User: The target is a DUF1269 domain-containing protein from Streptomycetaceae, and the binder is a 73-residue minibinder.

Target sequence: MGPVEFIVLAFPEEQLRVQAVEAVMGLRKTGVVRLIDGLVTTKTASGEVLAAEFDEFVELRGLLAGRDVARLIGPEDVREAAELLDRGSCALLLVVEHVWAQDAAVAVRAAGGRIVGSVRIPAERVEVVG

Starting binder: GISEERRRELEERLRILEEQEEELKKEGKEYFEEFAESGEVSEEDIVEVFSPLVIFLFFLEFSMVRVKEELSQ

What is the site like?

Expert: It is a largely hydrophobic surface where a target helix bearing Ala23 and Leu27 meets strands bearing Leu9 and Phe11, with Pro3, Glu5, His98 and Trp100 alongside. The binder's second helix covers most of it, helped by the first. Every structure and outcome here is a prediction, with nothing measured.

User: What does Phe59Tyr + Glu61Gly do in round one?

Expert: On the binder's second helix, Phe59 touches target Leu9 and Val126, and Glu61 touches target Ala23 and Gly26. The pair is computed to be unfavorable. No reliable pose emerges, so contacts cannot explain it, though glycine may weaken the helix.

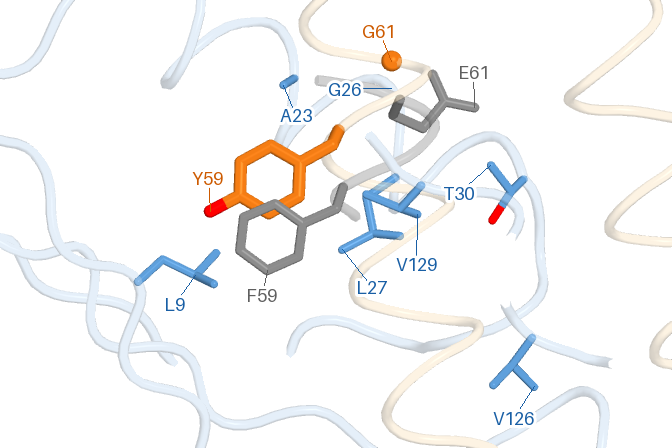
Phe59Tyr + Glu61Gly near target Leu9, Ala23, Gly26 and Val126, with old side chains gray, new ones orange and target residues blue. Here and below, any dashes link polar atoms that lie close in one sampled model; the text goes by what most predictions agree on, which may be fewer bonds.

User: And Ala36Thr + Glu61Ile + Ser63Asp?

Expert: Ala36, on the first helix, grazes target Ala105 and Val108, Glu61 meets target Ala23 and Gly26, and Ser63 has no lasting contact. This round is computed to be strongly favorable and becomes the parent, the design that further edits build on. In a shifted pose, Ile61 also reaches target Leu27, Thr36 brushes target Arg109, and Asp63 stays free. Isoleucine plausibly suits this nonpolar patch better than a carboxylate, but its share is not isolated.

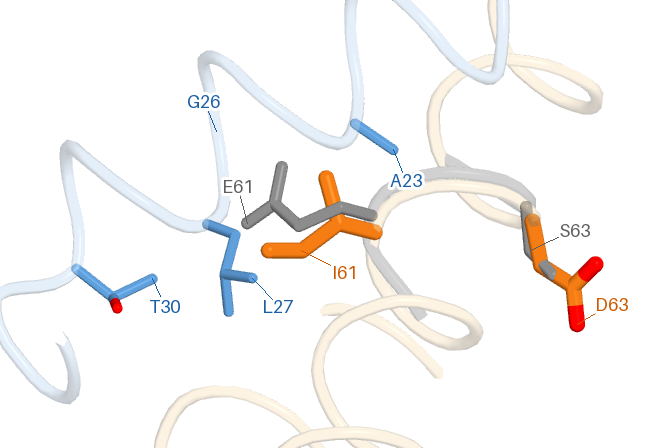
Glu61Ile + Ser63Asp with target Ala23, Gly26 and Leu27.

User: How about Glu48Lys + Ser51Ala + Val54Ala?

Expert: Along the second helix, Glu48 has no regular partner, Ser51 hydrogen-bonds to target Glu5, and Val54 nestles among target Leu27, Val33, His98 and Trp100. The computed result is unfavorable. Lys48 stays free and both alanines make only faint contact, suggesting a cost from the lost bond, the thinner packing or both.

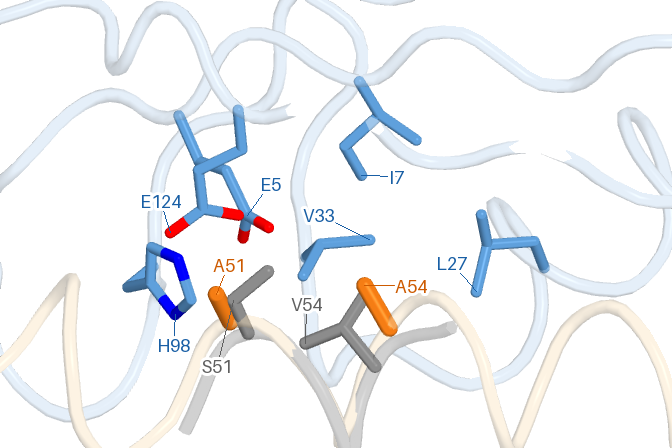
Ser51Ala + Val54Ala with target Glu5, Leu27, Val33 and His98.

User: What happens with Glu21Gln + Phe50Gln?

Expert: Glu21, on the first helix, skims target Thr30, while Phe50, on the second, rests against target Trp100. Together the edits are computed to be unfavorable. Gln21 still skims, and Gln50 meets target His98 and Trp100 and hydrogen-bonds to the Ala101 backbone. That bond may not repay the loss of aromatic packing.

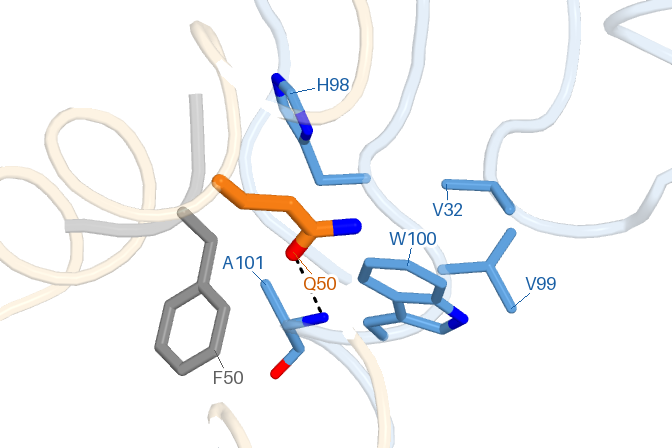
Phe50Gln beside target His98, Trp100 and Ala101.

User: And Gly28Leu + Glu40Gln + Val54Ser?

Expert: First-helix Gly28 grazes target Trp100, loop residue Glu40 has no stable contact, and Val54 fills its pocket by target Leu27 and Val33. This set is computed to be strongly unfavorable. There is no dependable pose to inspect, but small, polar serine may underfill the pocket, and leucine may crowd target Trp100.

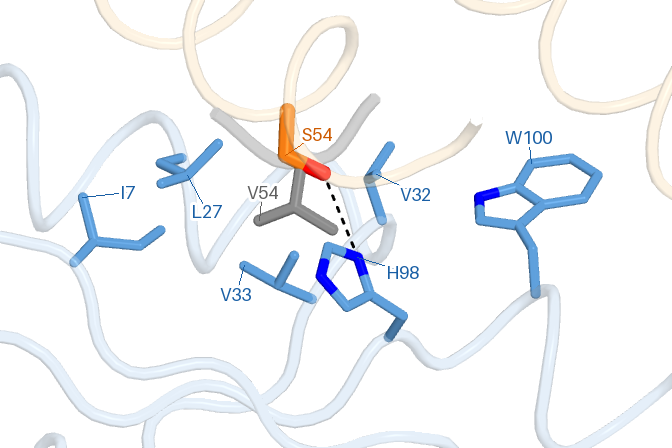
Val54Ser amid target Leu27, Val33, His98 and Trp100.

User: What about Lys29Ile + Ser38Leu + Val54Ala?

Expert: First-helix Lys29 lies against target Trp100, as does Val54, while Ser38 in the loop is unengaged. The round is computed to be strongly unfavorable. The binder shifts, Leu38 finds no partner, and Ile29 and Ala54 only brush the target. Looser packing around target Trp100 is a likely cause.

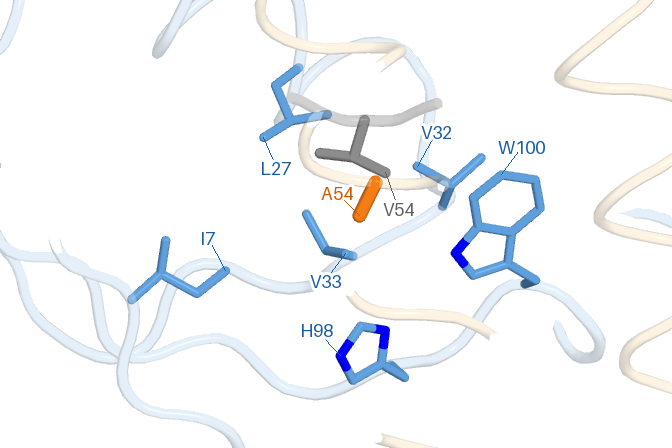
Val54Ala with target Leu27, Val33, His98 and Trp100.

User: How does Gly39Asn + Val47Ser + Glu69Gln fare?

Expert: Loop residue Gly39 is free. On the second helix, Val47 covers target Pro3 and Glu5, and Glu69 hydrogen-bonds to target Gln19. The combination is computed to be unfavorable. Gln69 keeps the bond and Asn39 grazes target Arg109, but Ser47 touches its neighbors only lightly, which points to lost nonpolar bulk.

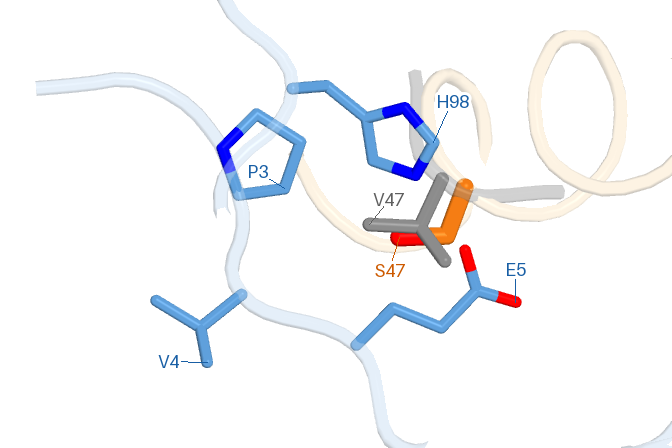
Val47Ser near target Pro3, Glu5 and His98.

User: And Glu34Ser + Val49Phe + Phe59Ile?

Expert: Of these, only Phe59 consistently meets the target, at Leu9 and Phe11. The computed effect is neutral, so the parent stays. Ser34 and Phe49 remain unengaged, and in a shifted pose Ile59 just reaches target Ile121 and Arg125. The ring at binder position 59 seems dispensable.

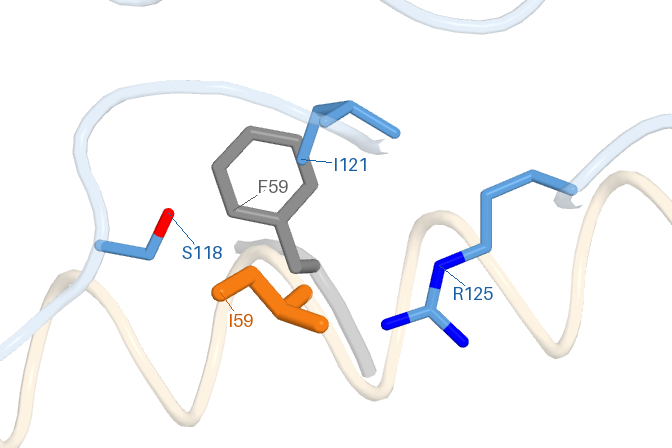
Phe59Ile with target Ser118, Ile121 and Arg125.

User: What comes of Thr36Ala + Ser38Arg?

Expert: Thr36 lightly touches target Arg109, and Ser38 has no regular partner. These edits are computed to be unfavorable. Ala36 grazes target Val108, Arg38 stays free, and binder Ile55 loses target Ile7. Such small changes do not clearly explain the result.

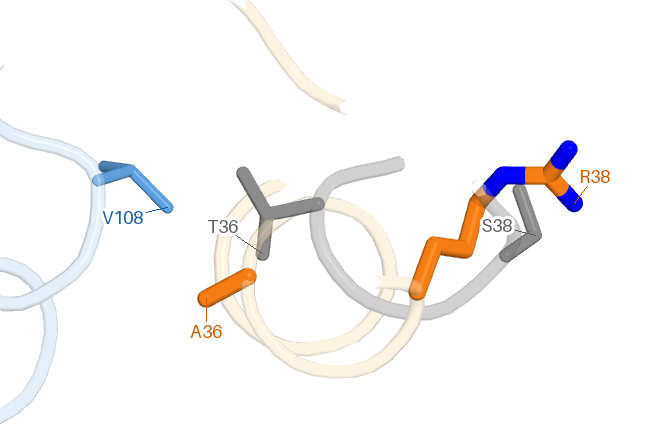
Thr36Ala + Ser38Arg near target Val108.

User: And Phe32Lys + Ile61Leu + Glu69Leu?

Expert: First-helix Phe32 sits against target Trp100, Ala101 and Ala105, Ile61 covers the patch at target Ala23, and Glu69 bonds to target Gln19. The trio is computed to be strongly unfavorable. With no trustworthy pose, the cause could be the new charge, leucine's different branching or the lost hydrogen bond.

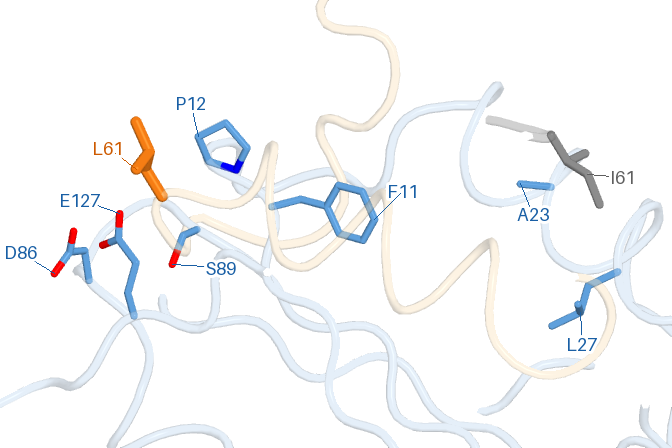
Ile61Leu overlaid on the parent's pose, with target residues including Ala23 and Leu27.

User: What about Phe56Lys + Ile61Phe?

Expert: Second-helix Phe56 has no lasting contact, while Ile61 touches target Ala23, Gly26 and Leu27. This pair is computed to be about neutral and is not kept. Lys56 is free, and Phe61 holds the same patch and adds target Thr30 as the pose shifts. The patch apparently has room for a larger hydrophobe.

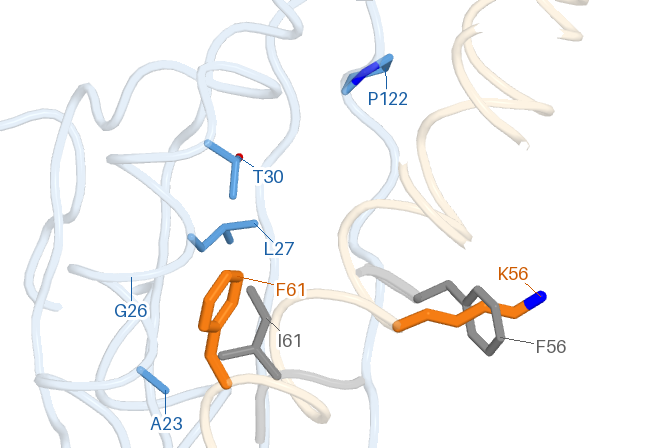
Phe56Lys + Ile61Phe with target Ala23, Gly26, Leu27 and Thr30.

User: How does Thr36Asn + Phe50His + Phe58Leu turn out?

Expert: Thr36 brushes target Arg109, and Phe50 leans on target Trp100. Phe58, midway along the second helix, sits among target Leu9, Phe11, Ala20, Ala23, Val24, Leu27 and Leu92. The computed outcome is strongly unfavorable. Leu58 retains only target Ala23 and Leu27, His50 moves to hydrogen-bond with target Ser118, and Asn36 grazes target Val106. Leucine probably cannot fill the pocket between helix and strands, though leaving target Trp100 may also matter.

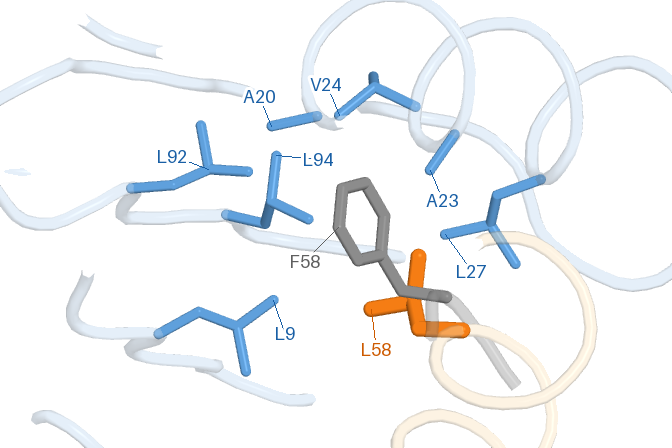
Phe58Leu among target Leu9, Ala23, Leu27 and Leu92.

User: And Glu40Asp + Phe50Val?

Expert: Glu40 is unengaged, and Phe50 lies on target Trp100. This round is computed to be strongly unfavorable. Asp40 skims target Ile115 and Gly117. Val50 touches target His98 and Trp100, but the pose shifts and binder Val54 loses that tryptophan. The phenyl ring may help seat this stretch of helix.

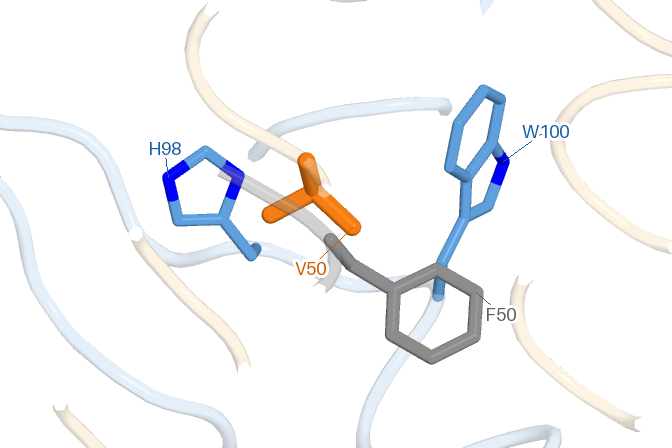
Phe50Val beside target His98 and Trp100.

User: What does Lys25Leu + Val47Leu do?

Expert: First-helix Lys25 touches target Thr30, and Val47 touches target Pro3 and Glu5. Computed to be favorable, this design becomes the parent. Both leucines keep those contacts, and Leu47 also reaches target His98. The longer side chain may fill this corner better, although Leu25 could contribute too.

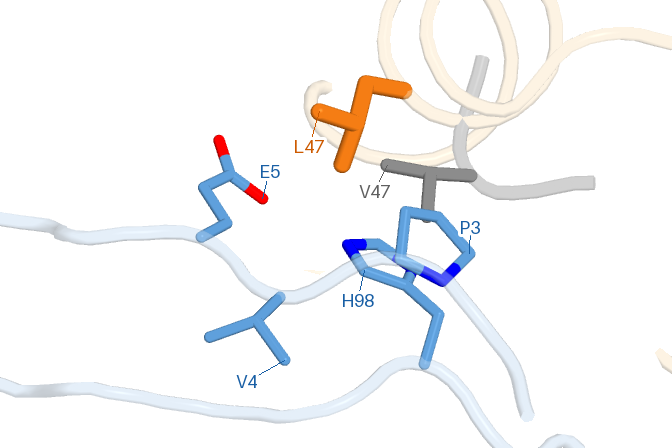
Val47Leu near target Pro3, Glu5 and His98.

User: And Glu43Asp + Phe56Leu + Phe62Met?

Expert: On the second helix, Glu43 meets target Pro3, Phe56 is free, and Phe62 lies among target Phe11, Leu16, Gln19, Ala20 and Ala23. The change is computed to be neutral, leaving the parent in place. Asp43 and Met62 keep the same partners, and Leu56 reaches target Val108. Flexible, nonpolar methionine seems able to stand in for the ring.

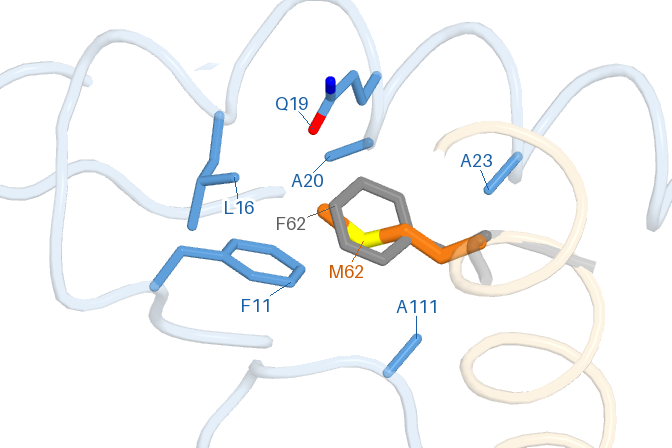
Phe62Met with target Phe11, Leu16, Gln19, Ala20 and Ala23.

User: How about Lys29Phe + Glu33Asp + Val41Met?

Expert: Lys29 now hydrogen-bonds to the backbone of target Thr30 and lies along target Trp100, Ala101 and Gln102. Binder Glu33 and Val41 lack stable contacts. The set is computed to be unfavorable. Phe29 meets target Trp100, Ala101 and Ala105 without that bond, Asp33 grazes target Gln102, and Met41 stays free. Lysine may fit because it pairs a nonpolar stem with a hydrogen-bonding tip.

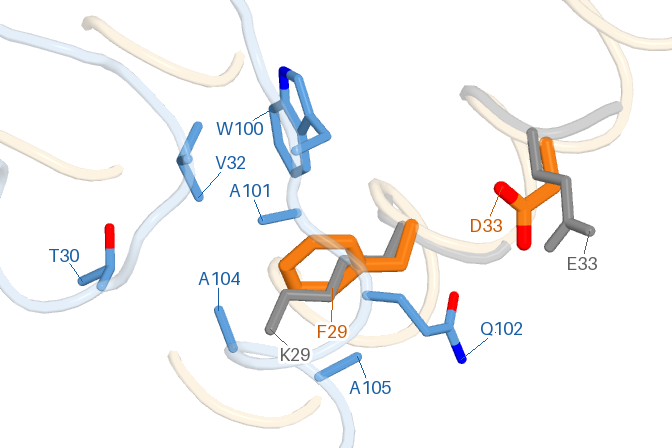
Lys29Phe + Glu33Asp with target Thr30, Trp100, Ala101 and Gln102.

User: And Phe32Asn + Val54Thr?

Expert: Both old residues touch target Trp100, and Val54 also meets target Leu27, Val33 and His98. The pair is computed to be neutral and is not carried forward. In a shifted pose, Thr54 hydrogen-bonds to target His98 and Trp100, and Asn32 to target Asp103 and the Ala104 backbone. Threonine keeps valine's branched shape, and the new bonds may offset lost hydrophobic contact.

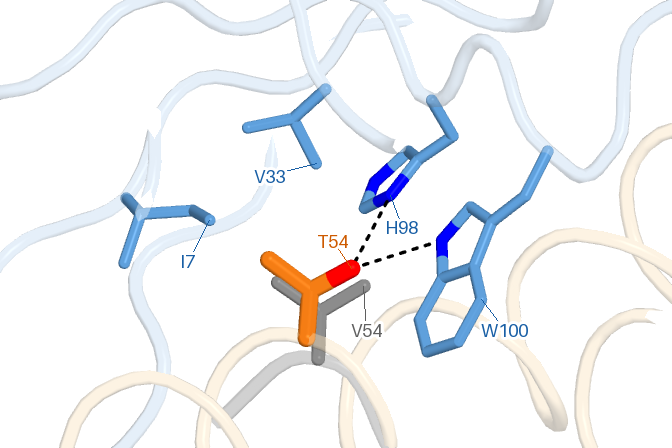
Val54Thr with target Ile7, Val33, His98 and Trp100.

User: Which design is best overall, and what does this target want?

Expert: The best carries Lys25Leu + Ala36Thr + Val47Leu + Glu61Ile + Ser63Asp. It is computed to be strongly favorable relative to the start, with a confidently predicted interface.

Final binder: GISEERRRELEERLRILEEQEEELLKEGKEYFEEFTESGEVSEEDILEVFSPLVIFLFFLIFDMVRVKEELSQ

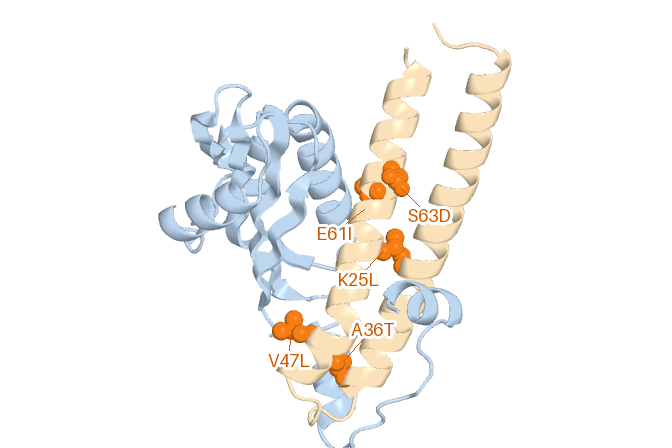
The final complex, with the target pale blue, the binder pale orange and side chains that differ from the start as orange spheres.

Because edits always come in groups, preferences at single positions are inferences. The predictions favor a hydrophobic face along the binder's second helix: Phe58 between the target's helix and strands, Phe50 against target Trp100, and a branched, valine-sized residue at 54. They also favor leucine at binder position 47, isoleucine or phenylalanine at 61, and phenylalanine or methionine at 62. Binder Lys29 and Ser51 add hydrogen bonds to the target's Thr30 backbone and Glu5, while position 59 appears more forgiving.

The predictions disfavor designs with alanine or serine at binder position 54, serine at 47, leucine at 58, glycine at 61, a hydrophobic replacement for Lys29, or glutamine, histidine or valine at 50. Polar replacements can be tolerated where they find hydrogen-bond partners, as at 32 and 54, but a new bond does not guarantee a better predicted design.